# Reading a minibinder's interface with Phage XkdN-like protein

The target is Phage XkdN-like protein.

Target sequence: MTEDEKKATVRKYENDILGGLMAAAAYKTDAEEAVPIEIKRNGAVVLSFRIRPMGEDEYLKCKKDNTNYKRNKQLGTRVAESVDAARYRAQLIYEATVEEDRDKIWDNRDAWKNLNVLNGTDLVEVVLKSGEKDEILAKLDEISGYQPTMEDVAKN

Starting minibinder sequence: SSKREVEAVVRRLGRRGRRAARFFLIRFPFLSYEDDPGESGDAARIRRLALRRFRARMRPYLPNQ

Predicted complex (target, then binder):
Amino acid sequence: MTEDEKKATVRKYENDILGGLMAAAAYKTDAEEAVPIEIKRNGAVVLSFRIRPMGEDEYLKCKKDNTNYKRNKQLGTRVAESVDAARYRAQLIYEATVEEDRDKIWDNRDAWKNLNVLNGTDLVEVVLKSGEKDEILAKLDEISGYQPTMEDVAKN
Amino acid sequence: SSKREVEAVVRRLGRRGRRAARFFLIRFPFLSYEDDPGESGDAARIRRLALRRFRARMRPYLPNQ
């Protein structure tokens, strides 16, 4: 094996590793990682969309976007005081919805006008029932690589 | 409050339990903070459900479990 052939072999191997890393990192946009959600009312599907896995950085962004900060007079800095639980959950669903479906459904400007909301997160909040959001978020946790809860194991 | 109840559970956890709690709280960060006075009425239900799930998830890590 010539020196040039050895170098070519090493570069191929290195490219296969990079290809594997890039494929693994694509989970947010990989169509095979997305799962369908169906919203049923009175036995009929009224809304259907797909959610995809979210990374820790995306959960933290949603937390930050819904955190209320107050000034700590003793430290002279701002300190996180509370997190708006309902809006945080709605934003998770908004962000987790695959871009194509989010554009058509949550960013639908006619829906914003008719339902008197100013953004997609608020649309999620007014459209979905509390229990529907619970089920969507449980599925989101599952596909994002979180282990089943003890509740799942201890079903009664 | 949910913050106080979470803190009470965390104090009873060992190192593995505290790591599991951190993983759980990434998804339910509002449990680590006080209630927001402007929250909707649904927020109380959300926090109660999340707290119940937190306790169930931490149960294997508690003493005498």
């Amino acid at each position: 094996m010539t020196e040039d052939e050895k170098k070519a072999t090493v570069r191929k191997y290195e490219n296969d590793i990079l290809g594997g890393l890039m494929a693994a990192a694509a989970y947010k946009t990989d169509a095979e990682e997305a799962v369908p959600i169906e919203i049923k009312r009175n036995g009929a599907v009224v809304l259907s969309f797909r959610i995809r896995p979210m990374g820790e950085d995306e959960y933290l962004k949603c937390k930050k976007d819904n955190t209320n900060y107050k000034r700590n007079k003793q430290l002279g800095t701002r300190v996180a005081e509370s997190v708006d639980a309902a809006r945080y959950r709605a934003q998770l669903i908004y962000e987790a919805t695959v871009e194509e479906d989010r554009d058509k459904i949550w960013d639908n400007r006619d829906a914003w006008k008719n339902l008197n909301v100013l953004n997609g997160t608020d649309l999620v909040e007014v459209v979905l029932k509390s229990g529907e959001k619970d089920e969507i978020l449980a599925k989101l946790d599952e596909i994002s690589g979180y282990q089943p809860t003890m509740e799942d194991v201890a079903k009664n | 409050s949910s913050k106080r109840e979470v803190e009470a559970v965390v104090r009873r956890l060992g190192r593995r339990g505290r790591r599991a709690a951190r993983f759980f709280l990434i998804r339910f960060p509002f449990l680590s903070y006080e209630d927001d006075p402007g929250e909707s009425g649904d927020a109380a239900r959300i926090r109660r459900l999340a707290l119940r799930r937190f306790r169930a998830r931490m149960r294997p890590y508690l003493p005498n479990q």

Every structure and binding effect described here is computed rather than measured, so even the plausible ones remain predictions.

## The central loop and its flanking helices

What happens when the binder's loop takes the substitution Y33→F?

Result: The variant is far inferior by the score to the starting design, which remains the running best. Binder Y33 lies against target K63 and the stretch from A80 to V83, and it hydrogen bonds to K63. Phenylalanine keeps the ring but lacks the hydroxyl, and the variant has no reliably predicted binding arrangement. The hydrogen bond may help fix the loop in place.

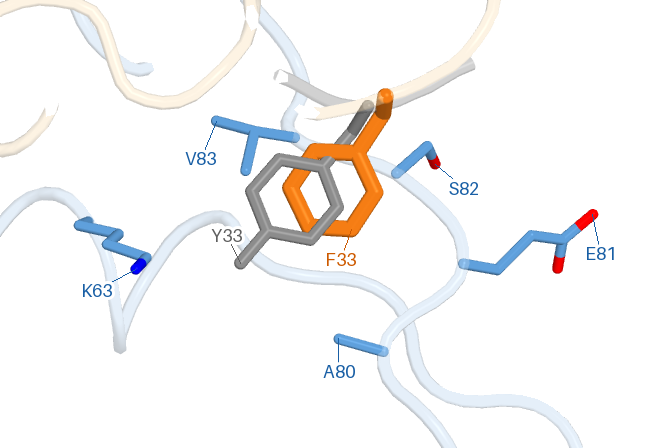
Y33→F is shown near target K63 and A80 to V83, with the old side chain in gray, the new one in orange and target residues in blue. Dashes in these pictures mark polar contacts in a single prediction; some don't hold up in repeat predictions, and the text doesn't count them.

How do I46→L and R53→F fare together in the binder's third helix?

Result: By the score, the pair is far inferior to the running best. Binder I46 rests against target A86 and R89, while binder R53 has no lasting partner on the target. With one side chain reshaped and the other turned aromatic, the binder cannot be placed with confidence. Either substitution could be responsible.

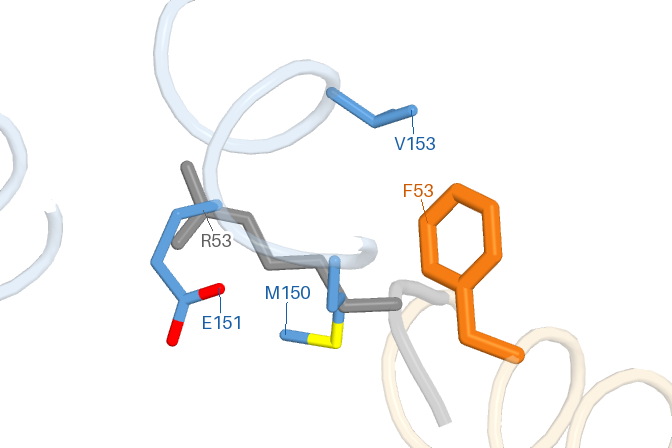
R53→F is shown with target M150, E151 and V153.

What does R27→N do in the binder's second helix?

Result: This variant is inferior by the score, and by a wide margin. Binder R27 contacts target Y59, D141 and Y146, forms a salt bridge with D141, and hydrogen bonds through its backbone to target Y88. No dependable complex emerges with asparagine, which probably lacks the reach and charge to take over the side chain's work.

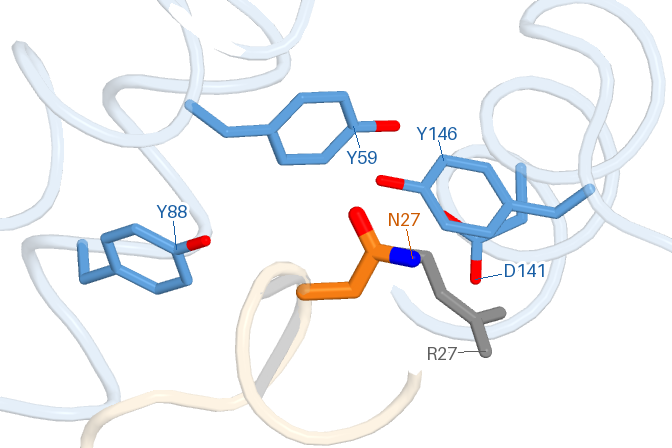
R27→N is overlaid on the earlier pose, among target Y59, Y88, D141 and Y146.

What about I26→G, one position earlier in the binder?

Result: Glycine is far inferior by the score. Binder I26 sits against target E56 and Y59, and without its side chain the binder's placement becomes uncertain. Glycine removes the packing surface and also tends to loosen a helix, so both effects may contribute.

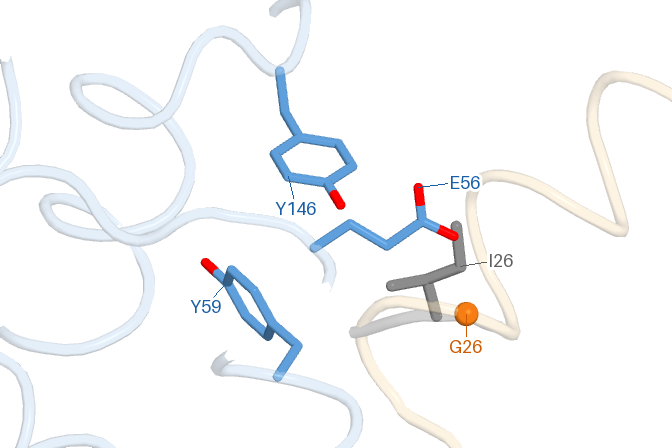
I26→G is overlaid on the earlier pose, beside target E56, Y59 and Y146.

How does the same position respond to I26→L?

Result: Leucine, too, is far inferior to the running best by the score. No trustworthy arrangement replaces the one in which isoleucine meets target E56 and Y59. The two side chains have the same size and similar hydrophobicity but branch at different carbons, which suggests that shape matters here.

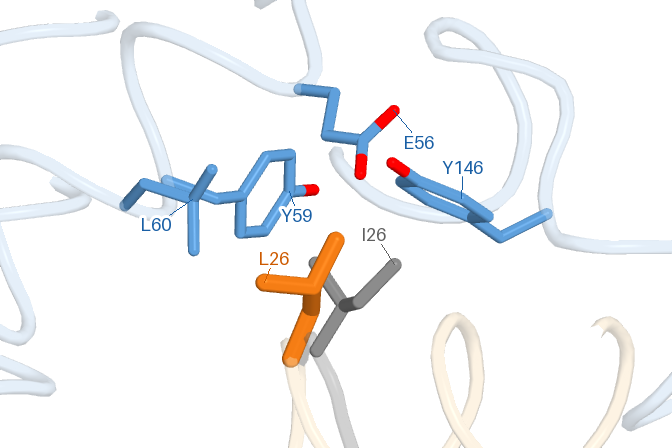
I26→L is shown with target E56, Y59, L60 and Y146.

What follows from E34→I in the binder's loop?

Result: The variant is greatly inferior by the score. Binder E34 only grazes target E81 and S82, yet isoleucine leaves the complex without a reliable prediction. Such faint contacts do not explain so large a loss.

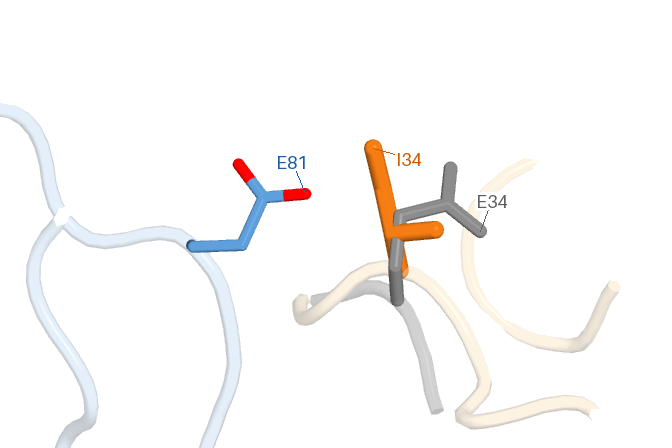
E34→I is overlaid on the earlier pose, next to target E81.

What is the effect of F28→Y, just past the binder's second helix?

Result: Tyrosine is superior by the score, and this variant becomes the running best. In the loop, binder F28 makes only glancing contact with target Y88 and D141, whereas Y28 hydrogen bonds to D141. The added hydroxyl is a good donor for a carboxylate, so the gain probably comes from giving target D141 another partner alongside binder R27.

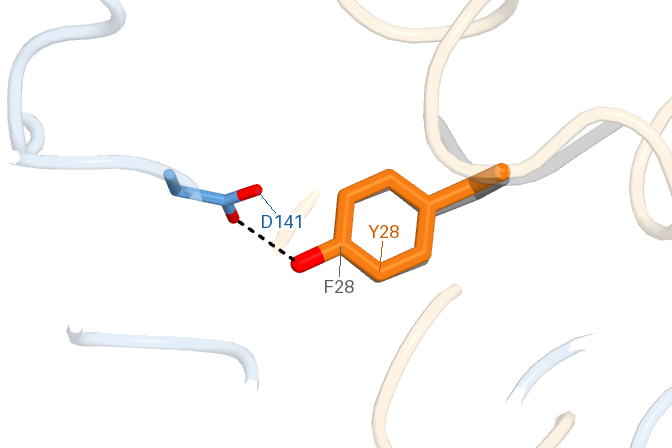
F28→Y is shown beside target D141.

## Around the target's S82 loop and Y59 helix

With Y28 carried forward, how do D36→Y in the binder's loop and R45→F in its third helix perform?

Result: Together they are far inferior to the running best by the score. Binder D36 only brushes target N68 and S82, while Y36 settles against target N68, S82, V83 and D84. Binder R45 has a salt bridge to target D134, despite lying near the positive target R89, and F45 keeps no steady contact.

Elsewhere, binder I26 reaches target Y146, binder E34 makes a backbone hydrogen bond with target E81, and binder R53 pairs with target D134. Losing the R45 salt bridge may outweigh these additions, though the two substitutions cannot be separated here.

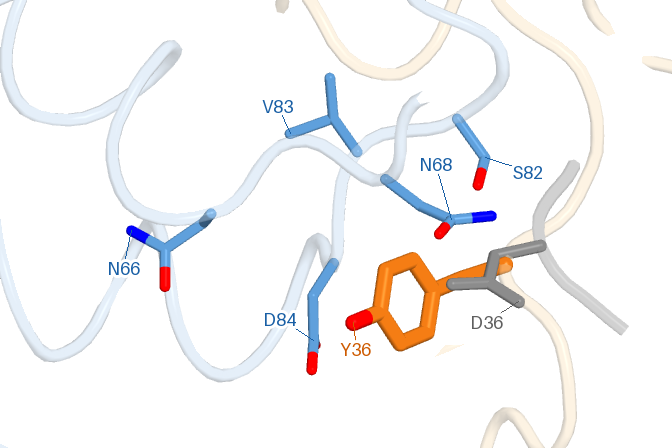
D36→Y is shown with target N66, N68, S82, V83 and D84.

What does Y33→F do now that the binder carries Y28?

Result: It is inferior by the score. This time the complex can be modelled: F33 keeps the tyrosine's packing against target K63, E81, S82 and V83 and adds A80, but the hydrogen bond to K63 is gone. Since the ring stays in place, the comparison points to the hydroxyl as the useful feature.

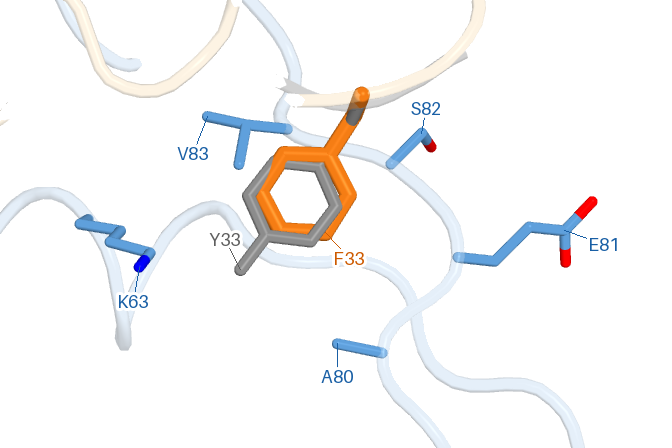
Y33→F is shown against target K63 and A80 to V83.

How does the binder handle I26→L in its second helix combined with R47→V in its third?

Result: By the score, this combination is far inferior. L26 retains the isoleucine's contacts with target E56 and Y59 and its backbone hydrogen bond to target Y88, and it also reaches target L60. Binder R47 hydrogen bonds to the backbone of target V83, which the short, nonpolar valine side chain cannot do. That loss may matter, but leucine alone was also unfavorable in the starting design, so the blame cannot be assigned to valine.

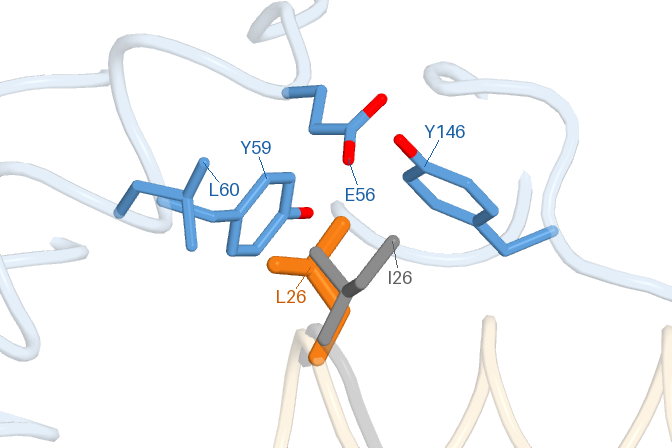
I26→L is shown among target E56, Y59, L60 and Y146.

## Along the target's S130 to D141 helix

What happens with I46→K and L49→I, both in the binder's third helix?

Result: The variant is far inferior to the running best by the score. Binder I46 leans on target A86 and R89, and binder L49 lightly touches target D134. After the substitutions, no convincing placement is found. Lysine would bring a positive charge close to target R89, a plausible source of trouble, although its effect is not isolated.

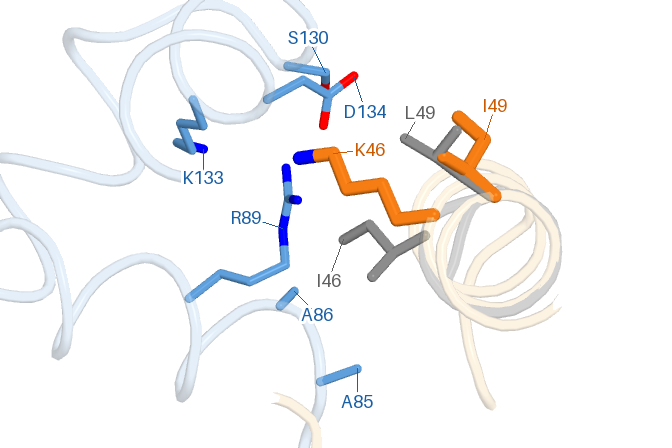
I46→K and L49→I are overlaid on the earlier pose, with target A85, A86, R89, S130, K133 and D134.

How does R27→H play out in the binder's second helix?

Result: Histidine is inferior by the score, with a large gap. Like arginine, it contacts target Y59, D141 and Y146, but a hydrogen bond replaces the salt bridge to D141, and the backbone bond to target Y88 disappears. Binder F23 gains contact with target Y146 and binder R45 with target S130, while binder I26 loses target Y59. Taken with the asparagine variant, this suggests that position 27 needs a long, positively charged side chain and that polarity alone is insufficient.

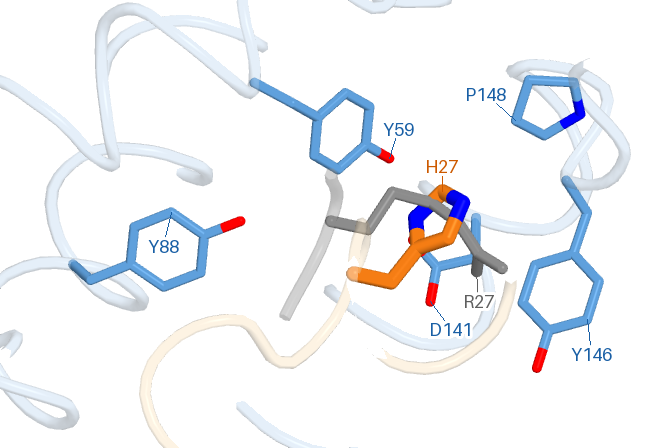
R27→H is shown with target Y59, Y88, D141, Y146 and P148.

What do R53→K and R57→E do, farther along the binder's third helix?

Result: The pair is superior by the score and joins Y28 in the running best. Binder R53 skims target A138, and K53 skims both A138 and D141. Binder R57 has a faint contact with target Q147, while E57 has no steady one. These small differences do not explain the gain. Less positive charge may ease repulsion within an arginine-rich helix, but neither substitution can be credited individually.

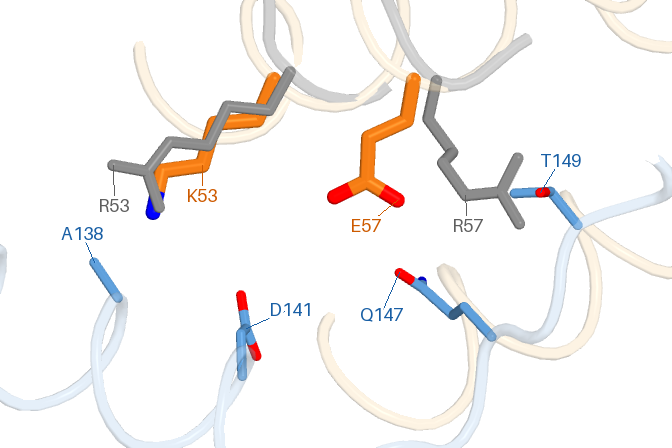
R53→K and R57→E are shown with target A138, D141, Q147 and T149.

On this new background, how do F23→V and R27→N fare in the binder's second helix?

Result: They are far inferior by the score. In the running best, binder F23 lies against target Q147, while binder R27 engages target Y59, Y88 and D141. Shortening both leaves the binding arrangement unresolved. R27→N did the same by itself in the starting design, so it may be sufficient here, and the effect of valine remains unknown.

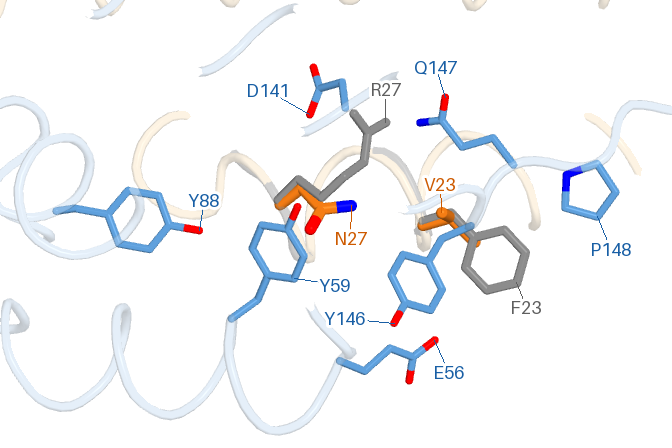
F23→V and R27→N are overlaid on the earlier pose, near target Y59, Y88, D141, Y146 and Q147.

What comes of R45→Y alone in the binder's third helix?

Result: Tyrosine is far inferior to the running best by the score. The salt bridge from binder R45 to target D134 vanishes, and Y45 finds no stable partner. The binder shifts: its Y33 picks up target A80, but its Y28 loses both packing and hydrogen bonding with target D141, and its D42 loses a hydrogen bond to target S130. The salt bridge appears to help align contacts along this target helix.

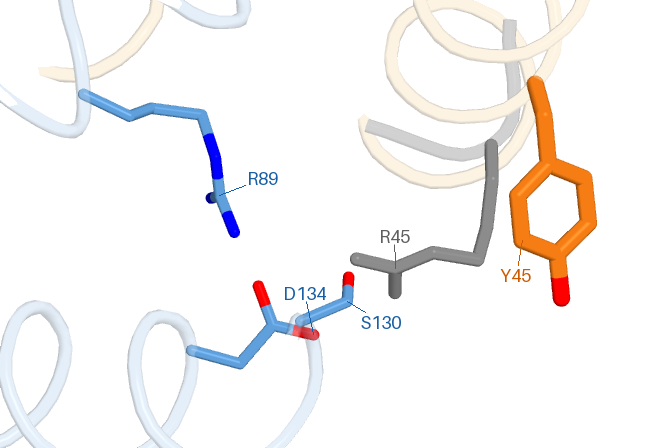
R45→Y is shown with target R89, S130 and D134.

And how does R45→K compare with the running best?

Result: It is also far inferior by the score. Lysine keeps the positive charge yet holds no steady contact with target D134. Again the binder moves, losing the packing of its Y28 on target D141 and the bond from its D42 to target S130. Arginine's longer reach and broad, hydrogen-bonding guanidinium group probably matter in addition to its charge.

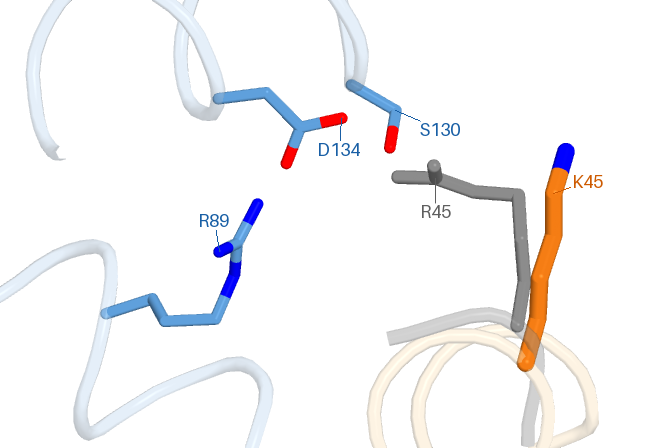
R45→K is shown beside target R89, S130 and D134.

## The binder loop facing D141 and Y88

What does Y28→K do in the binder's loop?

Result: By the score, lysine is greatly inferior. Binder Y28 both rests against target D141 and hydrogen bonds to it, whereas K28 forms a salt bridge with it. Opposite charges do not guarantee a gain, and a flexible lysine may give up support that the rigid ring provides. Tyrosine also outperforms phenylalanine here, so ring and hydroxyl seem to work together.

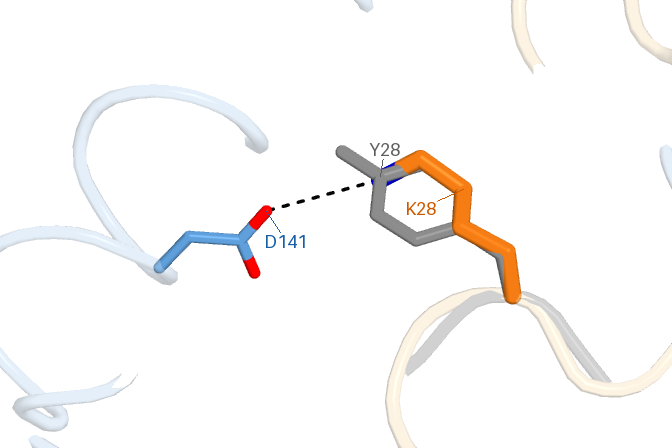
Y28→K is shown next to target D141.

How does the same loop respond to F30→M?

Result: Methionine is far inferior by the score, leaving the running best unchanged. Binder F30 nestles among target V83, A85 and Y88, while M30 keeps only A85, and the binder changes position. Binder R22 gains a salt bridge to target E56, and binder I26 gains contact with target L60 and a backbone hydrogen bond to target Y88. However, binder Y33 lets go of target K63, and binder R47 loses its bond to the backbone of target V83. The broad, flat ring probably seats the loop in a way that a flexible hydrophobic chain cannot.

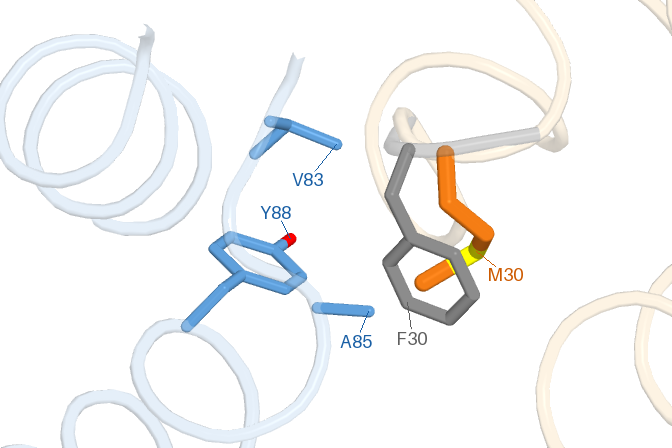
F30→M is shown with target V83, A85 and Y88.

## The interface as a whole

The best design overall carries F28→Y, R53→K and R57→E. It is far superior to the starting design by the score, and its interface is predicted with confidence.

Final sequence: SSKREVEAVVRRLGRRGRRAARFFLIRYPFLSYEDDPGESGDAARIRRLALRKFRAEMRPYLPNQ

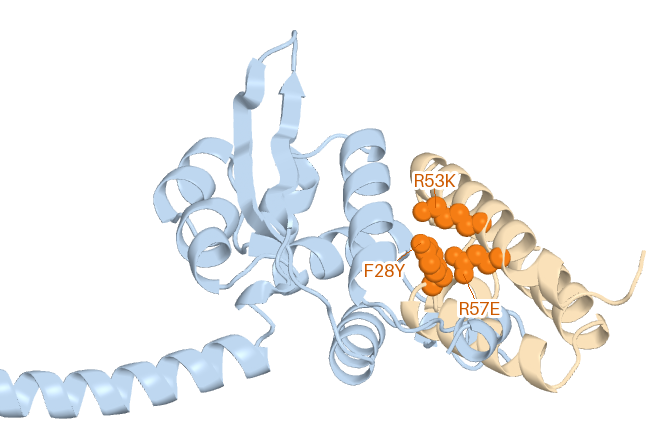
The whole final complex is shown with the target in pale blue, the binder in pale orange and the side chains that differ from the start as orange spheres.

The predictions favor a binder that meets the target's acidic D141 and D134 with particular side chains. At target D141, that means arginine at binder position 27 for a salt bridge and tyrosine at 28 for packing and a hydrogen bond. At target D134, it means arginine at binder position 45. Binder L49 also lies against D134, and binder D42 hydrogen bonds to target S130, although neither is tested by itself.

Across the rest of the site, the predictions favor isoleucine at binder position 26 against target E56 and Y59, phenylalanine at 30 against target V83, A85 and Y88, and tyrosine at 33, which hydrogen bonds to target K63 and E81 in the final model. That model also keeps binder F23 on target Q147, binder P29 on target K63 and Y88, binder I46 on target A85, A86 and R89, and binder R47 bonded to the backbone of target V83, though their separate contributions are unknown. At the edge of the interface, binder K53 and E57 are favored as a pair.

The predictions argue against shortening binder R27 or R45, removing the rings at 28 or 30, and dropping the hydroxyls at 28 or 33. They also discourage treating similar residues as interchangeable, since I26→L and R45→K both bring large computed losses. Even a lightly engaged position can be sensitive, as E34→I shows, and new contacts gained at the expense of existing ones need not improve predicted binding.